The target was a bacterial HIT family hydrolase.

Target sequence: MEEPTIFEKIISGDIPADIVLDGEGFLAFRDINPQAPEHVLVIPKTKIRGIHELNLLDAETLYAFMQGIRKTALHLGLEEGGYRVVFNTGKDAQQSVDYIHAHILGGRAMTWPPG

Starting binder sequence: SEEELNALVRKIAEIQIAYWREQLEAFKNGELTREEAEDYLKRFVNYAKQIKDSPELRDLYEEILSLIREFKEELYR

Computed backbone of the complex, before any changes:
């Protein structure tokens, strides 16, 4: 039995977070080490470890999570300027928490290539 | 360990407070809309509720309450 991730502790309230949106099936909160003027993480309220485990979510849960990303970007006012959504999966992508999370990055021009 | 968790939580709260002080100053300088300021105030209040009952964070809780007061004064003056 593994120790809960920090994101599970944020959901449970054991670790406080700057919650941007708390919606049906998702939670959005500000990244404590922002890499853009807007840097918000969106997670589903059902734990999977990353994109490679998307098959473990039913369609309703997956839809709610993906809609959570859209709703959060809209709430942040990023629709006109645009934003980048990043999922880091695994060691080469430097995934640091073993819980799927989408990074919303906005409020500045994003560089290309990514990484 | 519980000691490591408490230290992490305190560091997170201190970083968060610093960020919110910056947003208060931005609002005073006309760099935020009223709607943006109202959203930050709601987030301040919610954050305070998350740490309200943590004795080890009492000093930070009081600091957040002071920020909430200042933000309300600017928003509703």
């Amino acid at each position: 039995m593994e120790e809960p991730t920090i994101f599970e502790k944020i959901i449970s309230g054991d670790i406080p977070a700057d919650i941007v949106l708390d919606g049906e099936g998702f939670l959005a909160f500000r990244d404590i080490n922002p890499q853009a003027p807007e840097h918000v993480l969106v997670i589903p309220k059902t734990k999977i470890r990353g994109i490679h485990e998307l098959n473990l979510l039913d369609a309703e849960t997956l839809y709610a999570f993906m809609q959570g990303i859209r709703k959060t970007a809209l709430h942040l006012g990023l629709e006109e300027g645009g934003y980048r959504v990043v999922f880091n999966t695994g060691k080469d992508a430097q995934q640091s928490v073993d819980y799927i999370h989408a990074h919303i990055l906005g409020g500045r021009a994003m560089t290309w290539p990514p990484g | 360990s519980e000691e490591e968790l408490n230290a992490l939580v305190r560091k997170i709260a201190e970083i968060q407070i610093a960020y919110w002080r910056e947003q208060l100053e931005a609002f005073k300088n006309g760099e935020l809309t009223r709607e943006e300021a109202e959203d930050y105030l709601k987030r301040f209040v919610n954050y305070a509720k998350q740490i309200k009952d943590s004795p080890e964070l009492r000093d930070l809780y009081e600091e957040i309450l002071s920020l909430i007061r200042e933000f309300k004064e600017e928003l509703y003056r």

All structures and binding effects described here were predicted by computation, not measured.

The first variant changed the binder's E to R at position 35 and R to S at position 43, and was predicted to be very harmful. In helix 2, E35 had made no lasting contact, but R43 had formed a salt bridge with target D18. The variant could not be placed reliably, plausibly because that charge pair was gone.

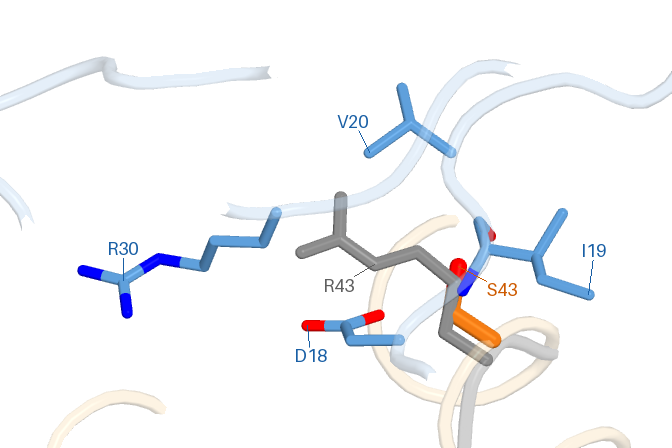
R to S at position 43, overlaid on the incumbent's pose, with the old side chain gray, the new one orange and target D18, I19, V20 and R30 blue. Dashes in these pictures mark polar contacts in a single prediction; only those that persist from model to model count as bonds in the text.

W to Y at position 20 with D to N at position 39 was predicted to diminish binding sharply. W20 in helix 1 had rested against target D18, and D39 in helix 2 had hydrogen-bonded to target H75. No dependable complex emerged to show which change mattered more.

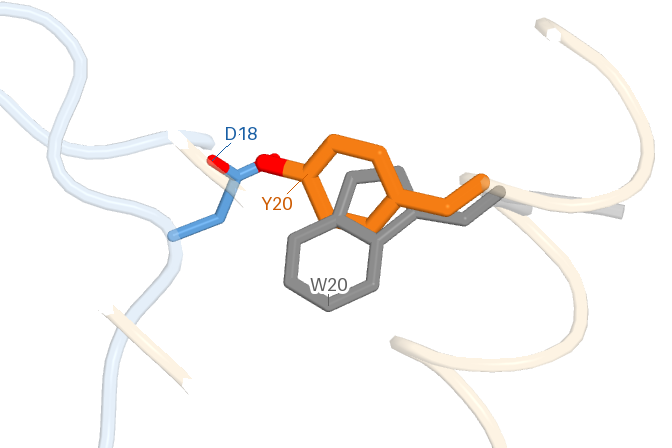
W to Y at position 20, overlaid on the incumbent's pose beside target D18.

Pairing W to Y at position 20 with E to G at position 70 was predicted to be highly deleterious. The binding mode was again uncertain. E70 had no regular target partner, although glycine could have destabilized helix 3.

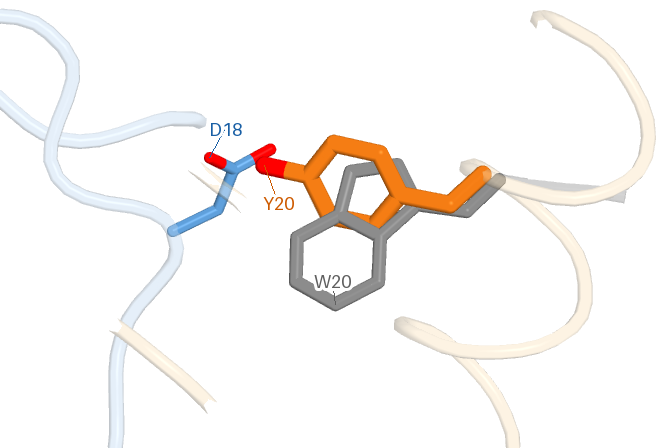
Target D18 and W to Y at position 20, superimposed on the incumbent's pose.

W to Y at position 20 returned with E to Q at position 62, and was predicted to be very harmful. No credible pose resulted, although the helix 3 substitution was mild and involved no persistent contact. The shared tyrosine was thus the likely problem, perhaps covering target D18 less well than tryptophan.

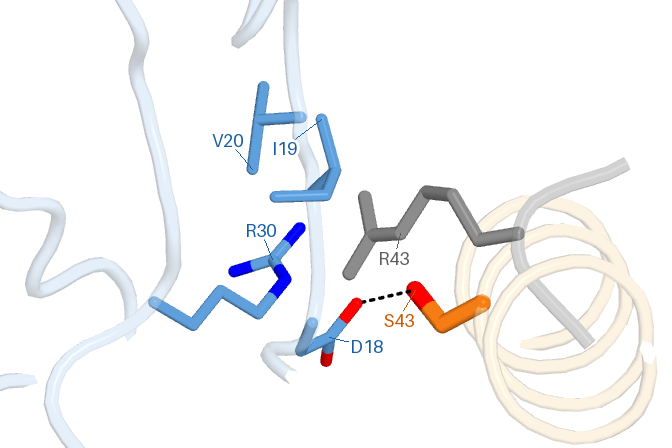
W to Y at position 20 near target D18, shown in the incumbent's pose.

E to Q at position 36 with R to S at position 43 was predicted to diminish binding. Position 36 engaged the target in neither form, while S43 replaced the salt bridge to target D18 with a presumably weaker hydrogen bond. Binder Q16 lost its hydrogen bond to D18, and Y19 moved from target R30 to P34. New packing of binder L8 and I12 on target I15 apparently did not compensate.

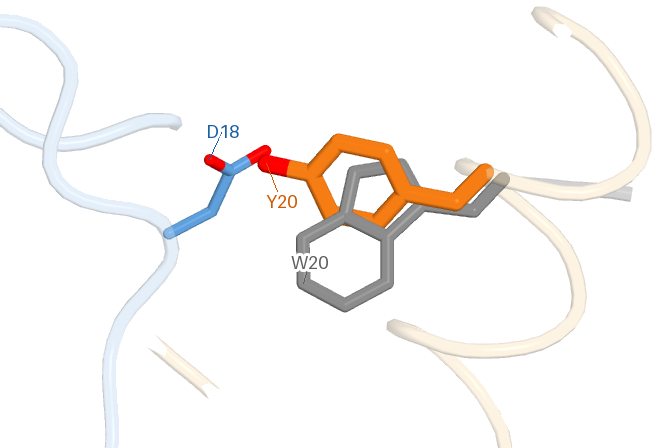
R to S at position 43 among target D18, I19, V20 and R30.

Changing Y to V at position 19 and D to N at position 39 was predicted to be strongly deleterious. Y19 in helix 1 had lain against target R30, which a short valine might not reach. However, the pose was unresolved, and the hydrogen bond from position 39 to target H75 was also at stake.

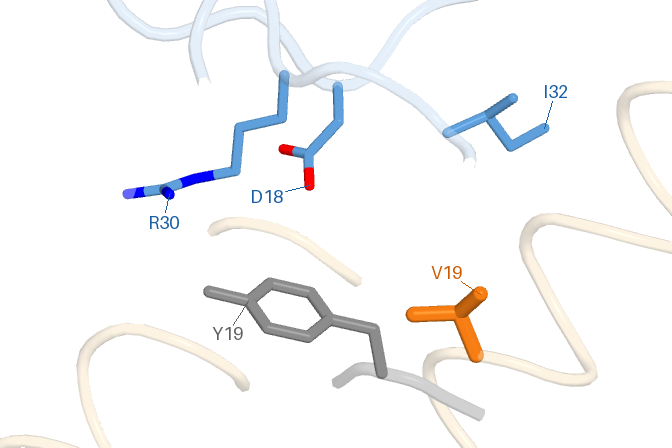
Y to V at position 19 with target D18, R30 and I32.

V to I at position 9 with I to K at position 15 was predicted to boost binding, and this variant became the incumbent. In helix 1, V9 had touched target I15 and P16, whereas I9 leaned on P16. Binder K15 preserved the packing on target I32 and added a hydrogen bond to N33. Lysine's long hydrocarbon stem and polar tip may suit that pair, though neither substitution was tested alone.

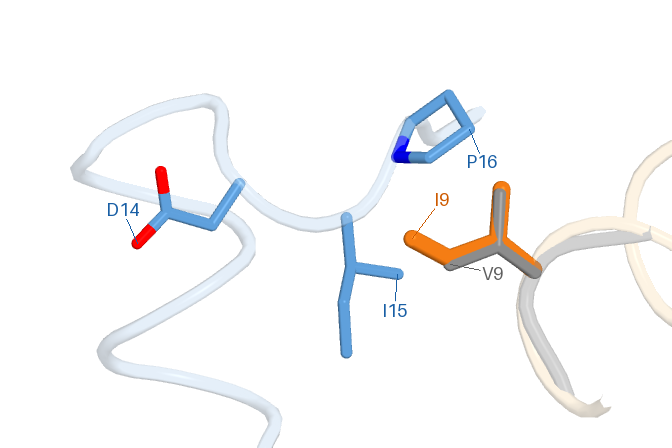
V to I at position 9 beside target D14, I15 and P16.

On this incumbent, K to R at position 15 with I to P at position 51 was predicted to be very harmful. R15 still bonded to target N33 but left I32. I51 had packed against target P16, whereas proline only grazed G13 and D14 and may have distorted helix 2. Binder D39 also lost its bond to target H75, and R43 approached the similarly charged target R30.

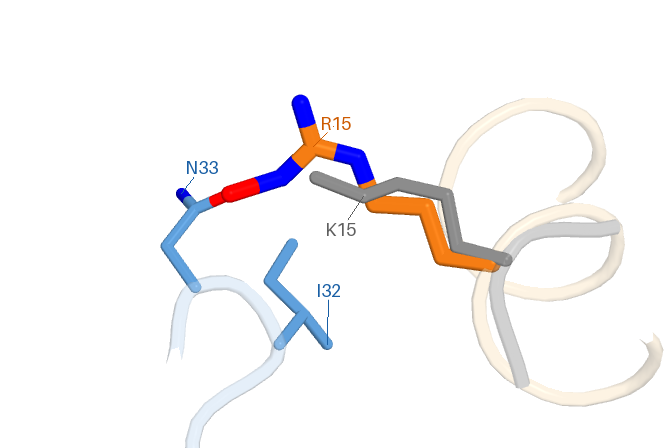
K to R at position 15 with target I32 and N33.

The variant carrying L to I at position 5 and K to H at position 15 was predicted to diminish binding greatly. L5 in helix 1 had sat against target I15, but isoleucine merely brushed target K9. H15 retained contact with target I32 without the hydrogen bond to N33. Either loss could have contributed.

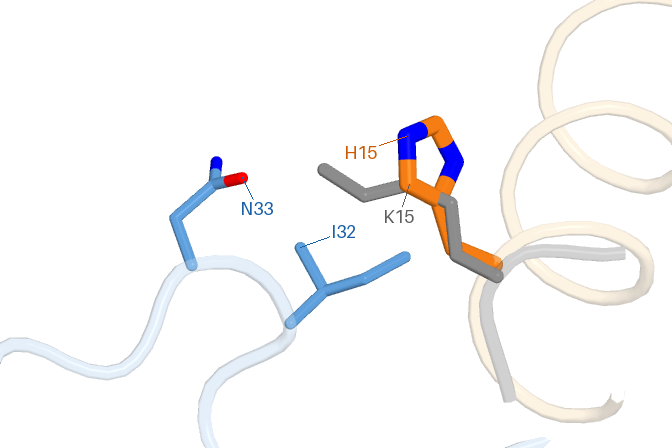
K to H at position 15 next to target I32 and N33.

I to L at position 9 with Q to D at position 16 was predicted to be severely deleterious. In the incumbent, I9 contacted target P16, while Q16 packed on target D18 and hydrogen-bonded to D18 and R30. No trustworthy pose remained, possibly because the new carboxylate was repelled by D18.

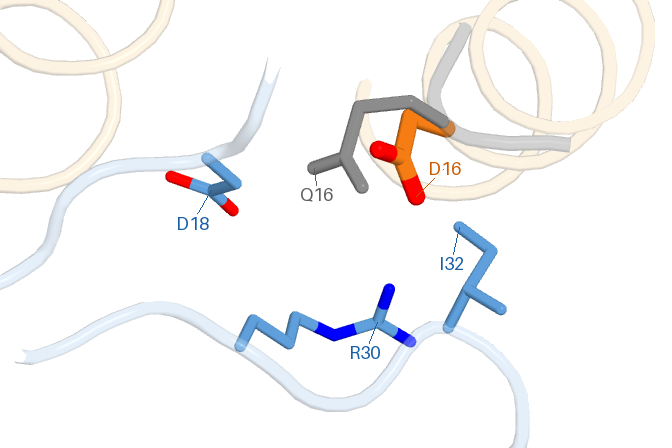
Q to D at position 16, overlaid on the incumbent's pose with target D18, R30 and I32.

Together, L to V at position 5 and Y to R at position 19 were predicted to be highly harmful. The original residues had covered target I15 and R30, respectively, and the variant found no convincing placement. Valine may have been too short, and arginine may have been repelled by R30.

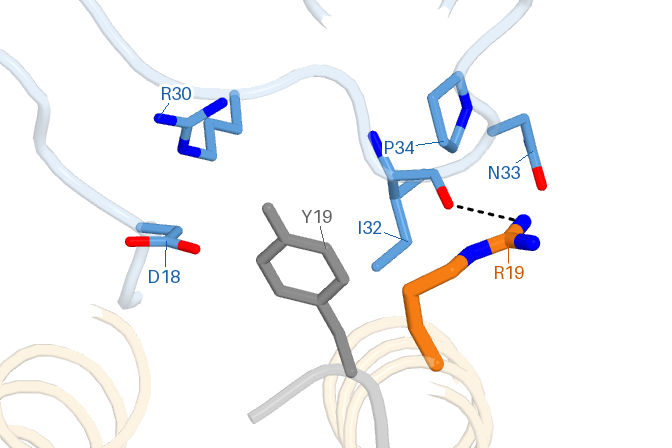
Y to R at position 19 near target D18, R30, I32, N33 and P34.

I to M at position 12 with Y to V at position 19 was predicted to diminish binding steeply. I12 in helix 1 had packed against target I32, and the new complex was too uncertain to interpret. Every replacement of Y19 had fared badly, suggesting a need for its ring against target R30, though each came with another substitution.

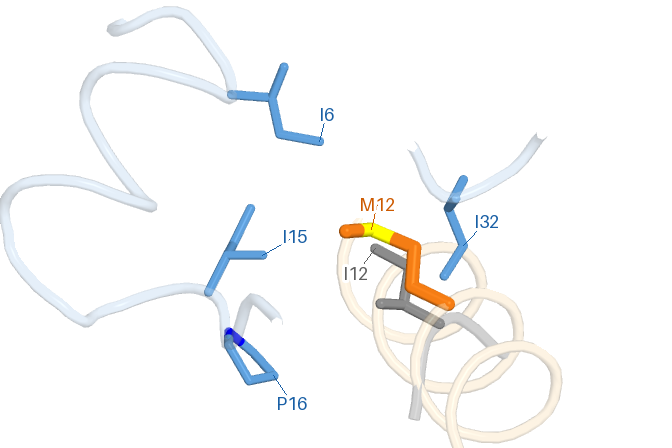
I to M at position 12 among target I6, I15, P16 and I32.

Combining L to F at position 8 with D to G at position 39 was predicted to be harmful. F8 in helix 1 settled against target I15, which leucine had only skimmed. Glycine, however, gave up the hydrogen bond to target H75, and binder R43 drew near the positive target R30. Those costs, or a looser helix 2, may have outweighed the added packing.

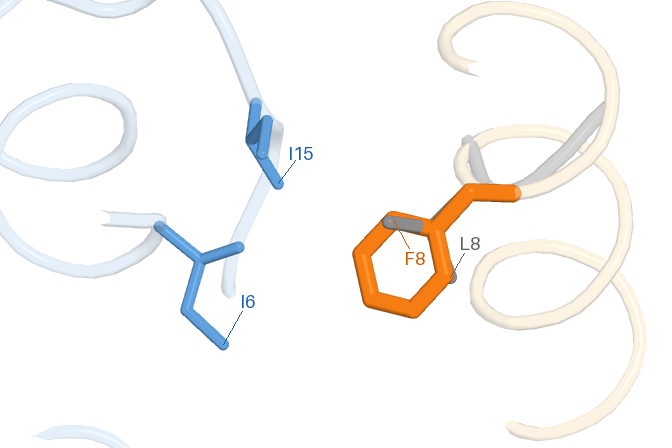
L to F at position 8 beside target I6 and I15.

I to F at position 9 with N to V at position 46 was predicted to be very deleterious. I9 had fitted against target P16, while N46 in helix 2 had scarcely reached target A17 and I19. With no reliable pose, crowding by the larger ring remained a conjecture.

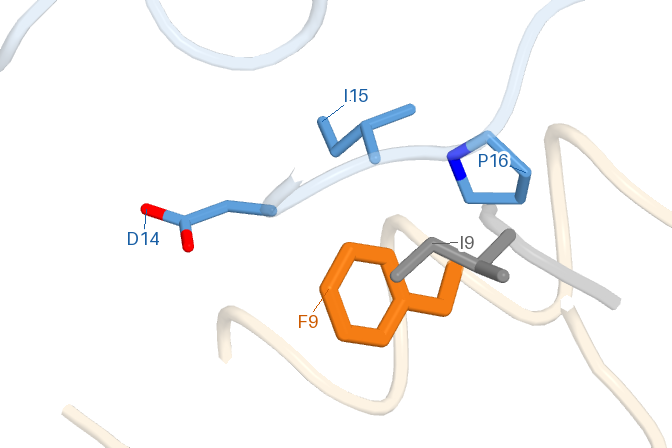
I to F at position 9 with target D14, I15 and P16.

Q to I at position 16 with I to V at position 64 was predicted to be beneficial, and both substitutions entered the incumbent. I16 traded glutamine's hydrogen bonds to target D18 and R30 for packing across A17 and D18. Binder W20 gained a hydrogen bond to D18, while R43 stopped packing there but kept its salt bridge. A closer nonpolar fit may explain the gain, although position 64 in helix 3, without a steady target contact in either form, could have acted indirectly.

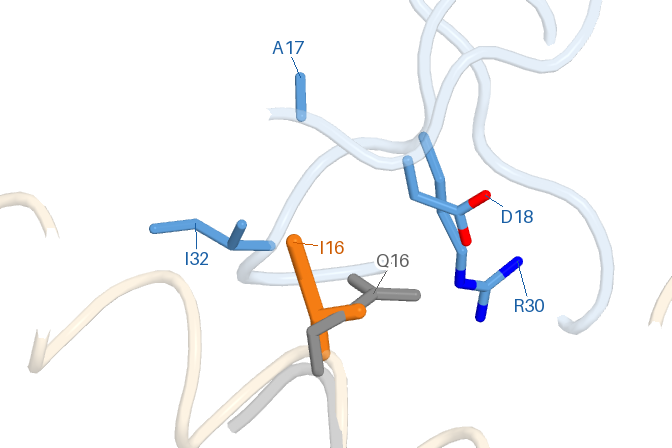
Q to I at position 16 among target A17, D18, R30 and I32.

D to N at position 39 with R to S at position 43 was predicted to diminish binding. N39 touched target H75 without the former hydrogen bond, and S43 bonded to the backbone of target I19 instead of pairing with D18. Binder Y40 gained packing on target R30, but the charged residues seemed the better match.

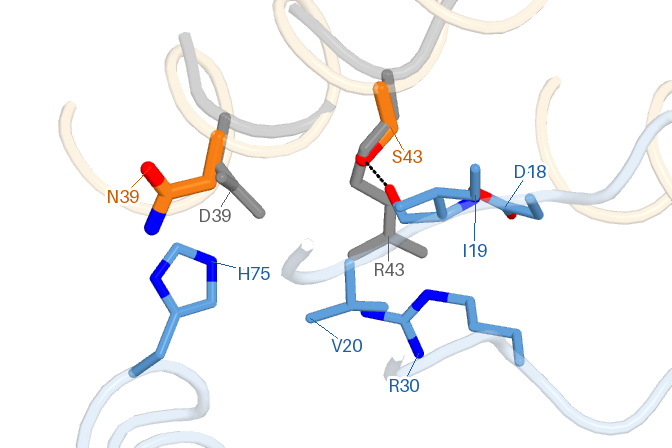
R to S at position 43 and D to N at position 39, with target D18, I19, V20, R30 and H75.

The best design overall carried V to I at position 9, I to K at position 15, Q to I at position 16 and I to V at position 64. Together, these were predicted to boost binding greatly over the start.

Final binder sequence: SEEELNALIRKIAEKIIAYWREQLEAFKNGELTREEAEDYLKRFVNYAKQIKDSPELRDLYEEVLSLIREFKEELYR

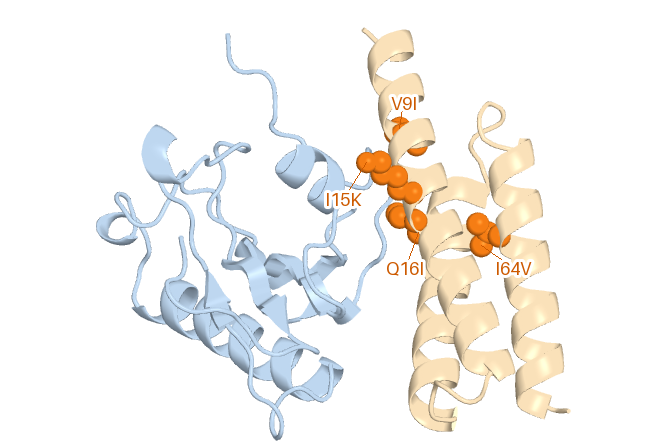
The final complex, with the target pale blue, the binder pale orange and side chains differing from the start as orange spheres.

The predictions favored an interface built on binder helices 1 and 2. Aliphatic L5, I9 and I51 covered the target's I15 and P16 patch, while aromatic Y47 packed on P16 and A17, and Q50 hydrogen-bonded to the A17 backbone. Target I32 was met by binder I12 and the stem of K15, whose tip reached N33. Target D18 was best served by nonpolar I16, the hydrogen-bonding ring of W20 and positive R43. Binder Y19 supplied a ring and a hydrogen bond to target R30, and acidic D39 partnered target H75.

Because substitutions came in pairs, individual preferences remained inferences. The predictions argued against shrinking W20, replacing Y19, neutralizing D39 or R43, placing an acid at position 16 or putting proline at position 51. They favored keeping leucine at position 5, isoleucine at positions 9 and 12, and lysine at position 15, even over chemically similar alternatives.